Burying a carboxylate costs water, so a binder facing an acidic surface must offer charges or hydrogen bonds in return while also covering the nonpolar side chains nearby. That was the problem posed by this site on a Roseobacteraceae peptide methionine sulfoxide reductase, where strands and loops mixed both kinds of chemistry. All structures and binding effects here were computed, and none was tested by experiment.

Target: MAAFQALPAGTHIGKYQGARYVFSKTSFANGKSWKLVAEQLDGPDYISLNLYALQDRTVIRPCEMSLSKVCDFILGLRPEPEDQ

Starting antibody Fv: VH: DVQLQESGPSLVKPSQTLSLTCSVTGDSITSNYWSWIRKFPGNRLEYMGYVDADGGTTYNPSLKSRISITRDTSKNQYYLDLNSVTTEDTATYYCANGRLSYWGQGTLVTVSA VL: DIVLTQSPATLSVTPGNSVSLSCRASQSIASFLHWYQQKSHESPRLLIKYVKYLLSGIPSRFSGSGSGTDFTLSINSVETEDFGMYFCQQSDRDIPTFGGGTKLEIK

In silico complex, binder last:
């Protein structure tokens, strides 16, 4: 959960398992909900999830994929500096 | 190396059902979602719908009463059925992955008496 | 539904010159805008994901910009291989939609 919060909002490039991904982190419902979408730039992989901030916990709802897949992605994604 | 290929008849009579097959290699159809798109004469593209990894479907509302997308996981194929076609359904039909990054070569289907 | 309006419908250009193609969305789609090229008798080819990120193998003369409702595809120093149709596509909704296309043709 801290790993998700550390990801920059907006659209960025990152690396996951040696591949480049474009990812987009956006908020809605007055910051109570978030969406993360990521696509492998030169391959078939796709990540989509909603994250809901509840008072006592955070709920991750994957879209069309397993929870373990989205959790592994969030933990392994390393955003790239934009000007490197 | 995901590859998609459309197959089916190139000529369909009005009021019949247009039926197409997409054969997928290089990925399992149960690991992603899969789309049908068509391109009309005059270059207008229309997204038709998808089948997801669990077999659930979502259709363009403009086609909802006429469209069905199904799959056969044992053959790694998914299918388009479009009912009650008219000449306005004449188009090139494409299958593609859900993110529209891998496309089949397209198949022209002409609806003519 | 999100309507994507592309302009101009046709753009005639002499090779070597630069062009910009416009895509306007009827509602904000943030950065969920993608660009495709389609040449005669070919399938659409994805050029750019998420406004500005070029796929590998796409020449660096292509670039994209914009956010929200106004988006631009730019081609610096157009080459003869660049002529064809260009489509924008949004992915901010369950059912994606495409723009009507811009035909890039030789002047």
């Amino acid at each position: 959960m801290a790993a998700f919060q550390a990801l920059p909002a907006g659209t960025h490039i990152g690396k996951y398992q040696g591949a480049r991904y474009v990812f987009s982190k956006t908020s809605f419902a007055n910051g109570k909900s978030w969406k993360l979408v990521a696509e492998q730039l030169d391959g078939p992989d796709y990540i989509s999830l909603n994250l809901y901030a509840l008072q006592d916990r955070t709920v991750i709802r994957p879209c069309e994929m397993s929870l373990s897949k989205v959790c592994d992605f969030i933990l392994g994604l390393r955003p790239e500096p934009e000007d490197q | 190396d995901v590859q998609l290929q459309e197959s089916g008849p190139s000529l369909v009579k009005p009021s019949q059902t247009l039926s197409l097959t997409c054969s997928v290699t290089g990925d399992s159809i149960t690991s992603n979602y899969w789309s049908w798109i068509r391109k009309f004469p005059g270059n207008r593209l229309e997204y038709m719908g998808y089948v997801d990894a669990d077999g659930g479907t979502t259709y363009n509302p403009s086609l909802k009463s006429r469209i069905s997308i199904t799959r056969d996981t044992s053959k790694n194929q998914y299918y388009l059925d479009l009912n009650s076609v008219t000449t306005e359904d004449t188009a090139t039909y494409y299958c593609a992955n859900g993110r529209l990054s891998y496309w089949g070569q397209g198949t022209l289907v002409t609806v003519s008496a | 539904d999100i309507v994507l309006t592309q302009s101009p419908a046709t753009l005639s250009v002499t090779p070597g010159n630069s062009v910009s193609l416009s895509c306007r969305a009827s509602q904000s789609i943030a950065s969920f805008l993608h660009w495709y090229q389609q040449k005669s008798h070919e399938s659409p080819r994805l050029l750019i994901k998420y406004v500005k990120y070029l796929l590998s193998g796409i020449p660096s003369r292509f670039s994209g910009s914009g956010s929200g409702t106004d988006f631009t595809l730019s081609i610096n120093s157009v080459e003869t291989e660049d002529f064809g149709m260009y489509f924008c596509q949004q992915s901010d909704r369950d059912i994606p939609t495409f723009g009507g296309g811009t035909k890039l043709e030789i002047k």

Residues were numbered sequentially along each chain; antibody residues carry the label heavy or light, and unlabeled ones belong to the target. Initially, the light chain covered the strands around V22, the heavy chain lay against P44 and Y46, and both chains reached E39. Each design was compared with the baseline, the best design up to that point.

Light Y53->W was predicted to bind more weakly than the starting baseline. The tyrosine had rested on T11, I13 and V22 and hydrogen-bonded to the T11 backbone. Tryptophan is bulkier and lacks the hydroxyl, either of which could have mattered, but it gave no reliable model to inspect.

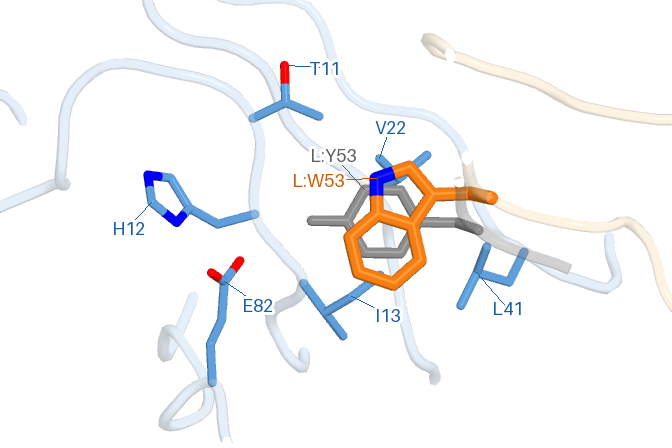
Light Y53->W near T11, I13 and V22, with the old side chain gray, the new one orange and target residues blue. Each close-up shows one of several predicted models, with close polar atoms joined by dashes; the text goes by what most predictions agree on, which may be fewer bonds.

With light Y50->K, computed affinity sank below the baseline. The ring had covered T11, V22 and E39, with a hydrogen bond to E39. Lysine might have paired with that carboxylate, but no dependable binding geometry emerged, suggesting that charge could not replace a broad aromatic face.

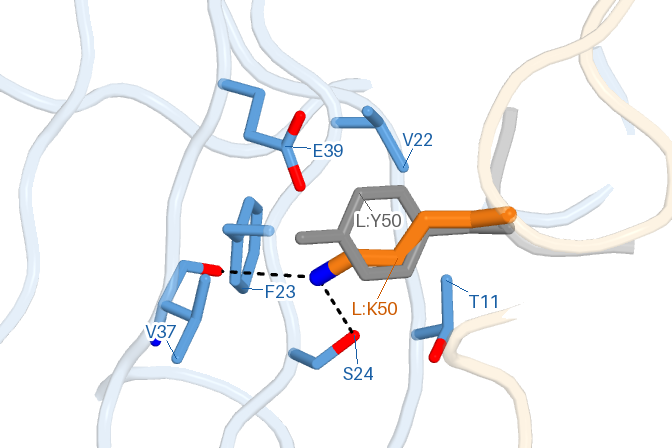
Light Y50->K near T11, V22 and E39.

The modeled effect of light L55->R on binding was favorable, and it entered the baseline. Leucine had only grazed L41 and D42; arginine grazed these and R20. Elsewhere, heavy Y102 gained a hydrogen bond to the D42 backbone and light S56 one to R20, while light K49 lost its bond to the Q40 backbone. Positive charge near an acidic loop plausibly helped, though no new salt bridge appeared.

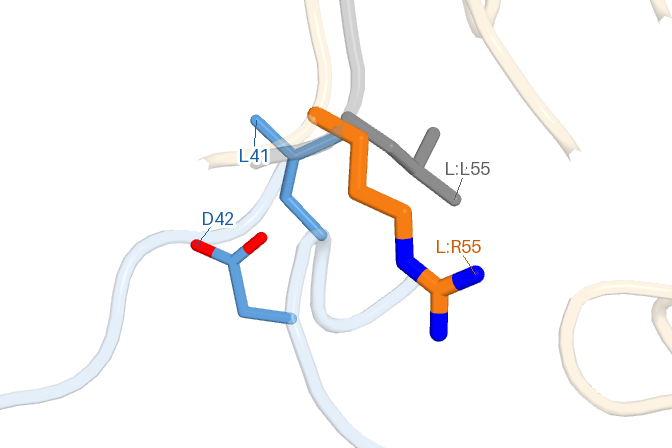
Light L55->R beside L41 and D42.

The light L54->R / light R55->E variant was expected to bind much worse. Both original residues had lain at the margin of R20 and L41, and the variant could not be placed with confidence. Arginine near R20 and glutamate near D42 may each have been repelled, but the pair could not be separated.

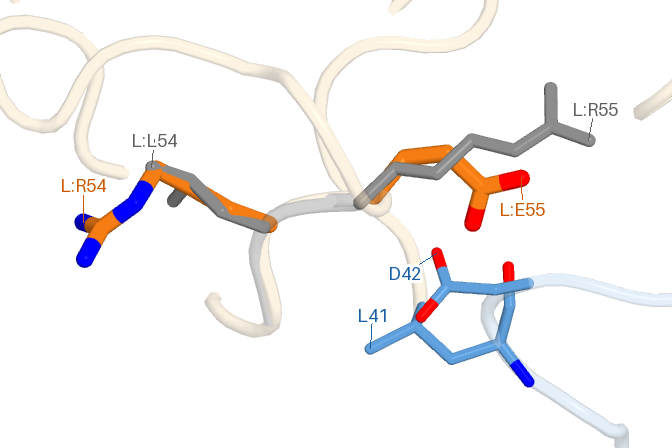
Light L54->R / light R55->E laid onto the earlier design's pose, near L41 and D42.

With heavy D52->S / light Y53->Q in place, predicted engagement of the target was far worse than the baseline's. Serine removed a negative charge near E64, seemingly a relief. Glutamine, however, gave up a ring that lay on H12, I13 and V22 and bonded to the T11 backbone. That loss was the likelier cause, although no trustworthy complex was available to show it.

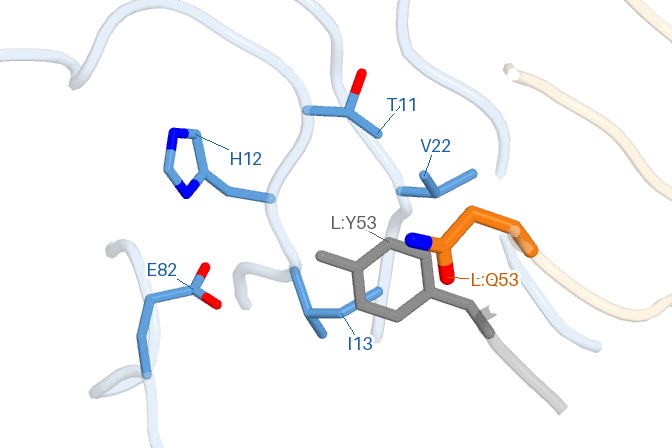
Light Y53->Q near T11, H12, I13 and V22.

Heavy R99->H yielded a looser predicted binder. Histidine still leaned on E39 and Y46 and added a hydrogen bond to the P44 backbone, but the salt bridge to E39 vanished. Heavy S31 gained a backbone bond to K69 and packing on E64 increased, while heavy N32 and heavy Y102 lost their bonds to the target backbone. A short, mostly neutral side chain apparently served E39 poorly.

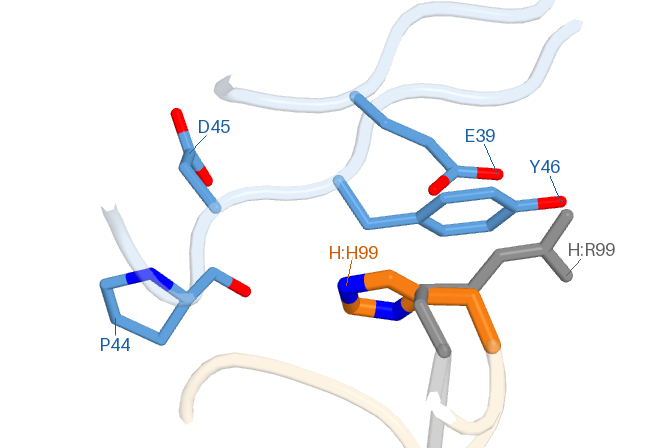
Heavy R99->H among E39, P44 and Y46.

Light Y53->F / light R55->Q was predicted to be far weaker than the baseline, with no credible bound arrangement. Phenylalanine kept a ring for I13 and V22 but lacked a hydroxyl for the T11 backbone, and glutamine removed the positive charge near D42. Either loss could have been responsible.

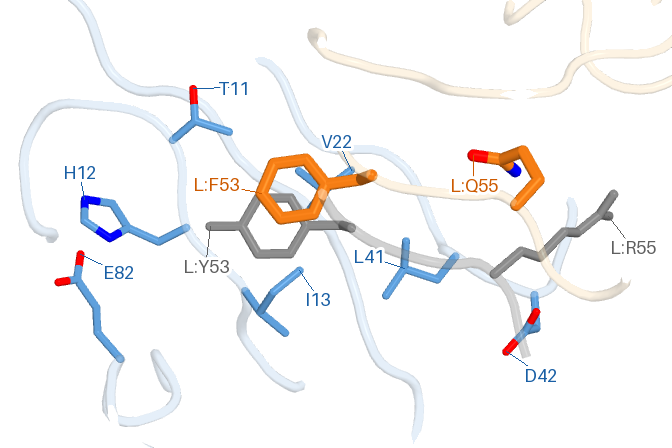
Light Y53->F / light R55->Q near T11, I13, V22 and D42.

The computed affinity of light K49->R fell far below the baseline. This framework lysine had formed a salt bridge with E39 and rested against L41. Arginine kept the charge yet produced no convincing complex, so its wider guanidinium probably did not fit. A conservative mutation need not be a harmless one.

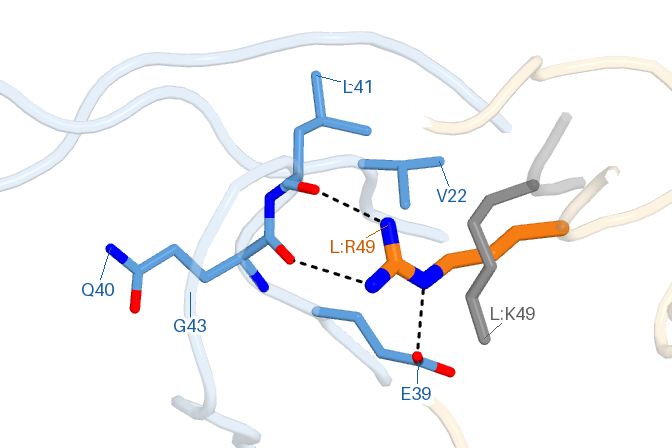
Light K49->R beside E39 and L41.

The predicted effect of heavy Y33->V / light Y50->W was detrimental. Tryptophan kept the tyrosine's contacts, including the E39 hydrogen bond, and spread onto F23, S24, V37 and A38. Valine, however, left Y46 and only brushed E64, while light Y53 and light S56 lost their bonds to T11 and R20. The larger ring may have displaced its neighbors, though neither mutation was tested alone.

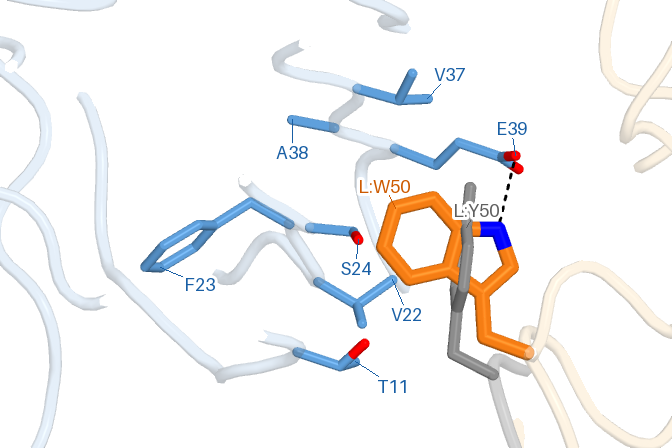
Light Y50->W against T11, V22, S24, V37 and E39.

The heavy Y102->H / light F32->I variant bound far worse in the calculations, and its placement was uncertain. The tyrosine had covered G43 and P44 and bonded to the D42 backbone; the phenylalanine had covered S24. Both replacements were smaller and may have left these shallow surfaces uncovered.

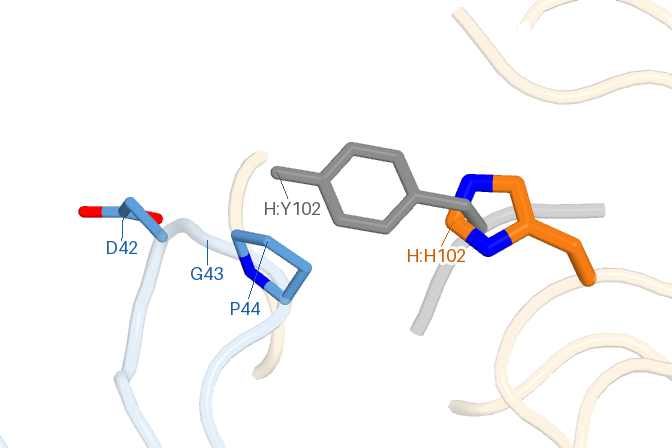
Heavy Y102->H near D42, G43 and P44.

With light F32->L / light S56->F, the target was expected to be engaged far less well. Leucine removed the ring over S24. Serine had hydrogen-bonded to R20 and D42, also using its backbone for D42, and a phenyl group cannot stand in for a hydroxyl. Without a reliable model, the blame remained shared.

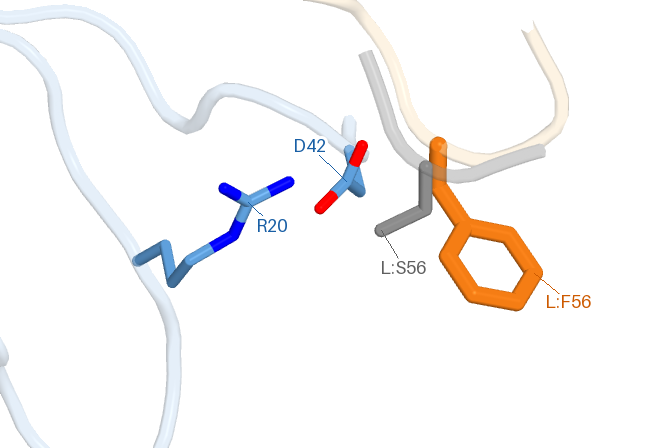
Light S56->F beside R20 and D42.

Heavy D54->N / heavy N97->I yielded a tighter predicted binder, and both were carried forward. Isoleucine settled against P44, which asparagine had scarcely reached, and heavy D52 gained packing on E64. Heavy position 54 had no lasting contact before or after. Covering the nonpolar proline ring was the clearest explanation, though shedding a negative charge may also have helped.

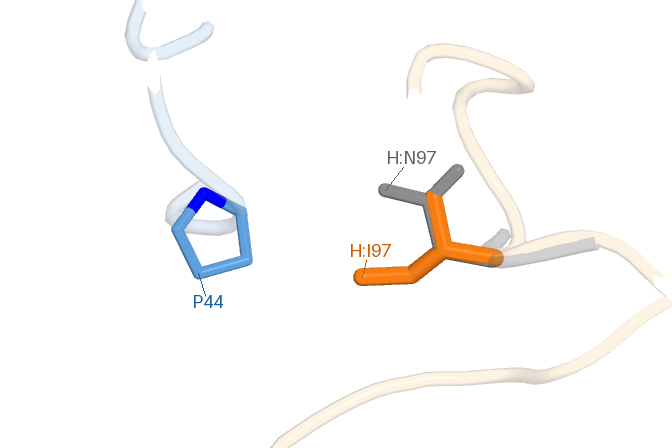
Heavy N97->I beside P44.

Heavy D27->M / light K52->R / light L54->S was predicted to be stronger and became the baseline. Methionine lay against P44, which aspartate had only skimmed. Light position 52 stayed out of steady contact, and light position 54 kept its backbone hydrogen bond to R20. More nonpolar cover on the proline was again a plausible cause, but it was not isolated.

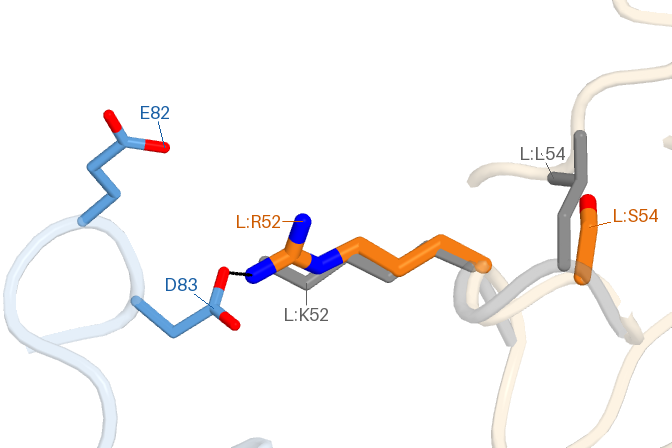
Light K52->R / light L54->S with E82 and D83.

With heavy Y33->K, computed affinity stayed about level, so the baseline stood. Lysine abandoned Y46 for packing and a salt bridge with E64. Heavy D52 moved away from E64, and light Y53 regained packing on T11. The ion pair apparently just repaid the lost aromatic contact.

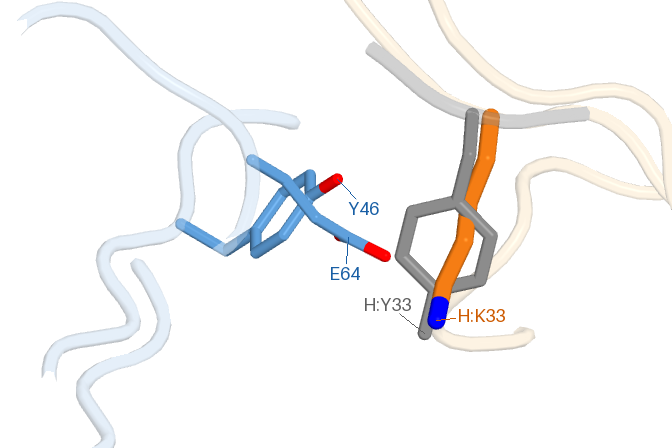
Heavy Y33->K with Y46 and E64.

The modeled effect of light P96->A was neutral, and it was not kept. Neither residue touched the target consistently, so contacts offered no reason to prefer one.

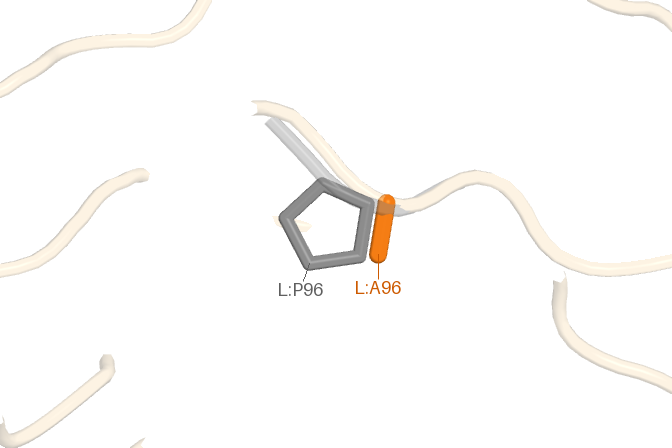
Light P96->A, with no target residue close enough to draw.

The heavy N32->S / heavy Y102->K / light Y53->H variant was predicted to bind much worse. Serine lost the asparagine's bond to the P44 backbone and its contact with Y46, and lysine left G43 and P44. Histidine kept I13 and V22 but not H12 or L41. Heavy V2 also left P44, and light S54 lost its bond to R20. New hydrogen bonds from heavy Y50 to E64 and light K49 to the Q40 backbone evidently did not compensate.

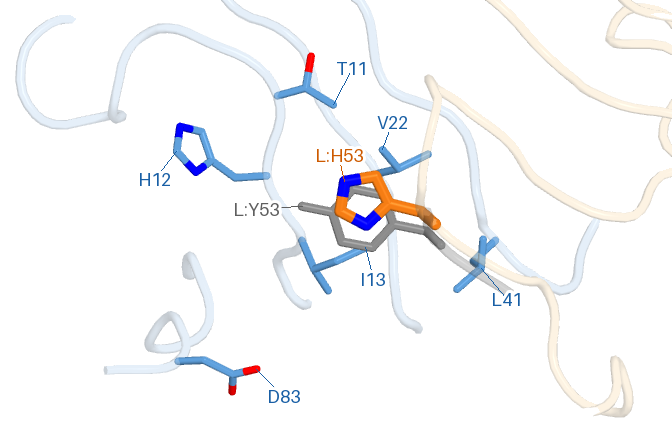
Light Y53->H near H12, I13, V22 and L41.

The best design therefore carried heavy D27->M / D54->N / N97->I and light K52->R / L54->S / L55->R. It was predicted to bind far better than the start, with moderate confidence in the modeled interface.

Final Fv: VH: DVQLQESGPSLVKPSQTLSLTCSVTGMSITSNYWSWIRKFPGNRLEYMGYVDANGGTTYNPSLKSRISITRDTSKNQYYLDLNSVTTEDTATYYCAIGRLSYWGQGTLVTVSA VL: DIVLTQSPATLSVTPGNSVSLSCRASQSIASFLHWYQQKSHESPRLLIKYVRYSRSGIPSRFSGSGSGTDFTLSINSVETEDFGMYFCQQSDRDIPTFGGGTKLEIK

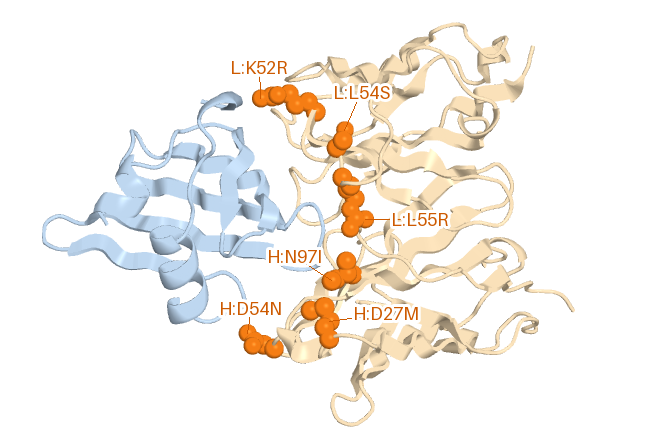
The final complex, with the target pale blue, the binder pale orange and side chains changed from the start as orange spheres.

The predictions favored salt bridges to E39 from lysine at light 49 and arginine at heavy 99, together with tyrosines at light 50 and 53 over the strands around V22. Beside R20 and the L41–D42 loop, they favored arginine at light 55 and a small hydrogen-bonding serine at light 56. Around P44, they favored nonpolar side chains at heavy 27 and 97, alongside heavy Y102 and the backbone bond from heavy N32. These last preferences, like those for light S56 and for light F32 over S24, rested on combined mutations. Heavy 33 accepted either tyrosine on Y46 or lysine on E64.

The changes to avoid, on this computed evidence, were resizing the light-chain tyrosines, swapping either cation at E39, and probably placing acid near D42 or bulk at light 56. The gains came from filling in the edges of the interface while leaving its center intact.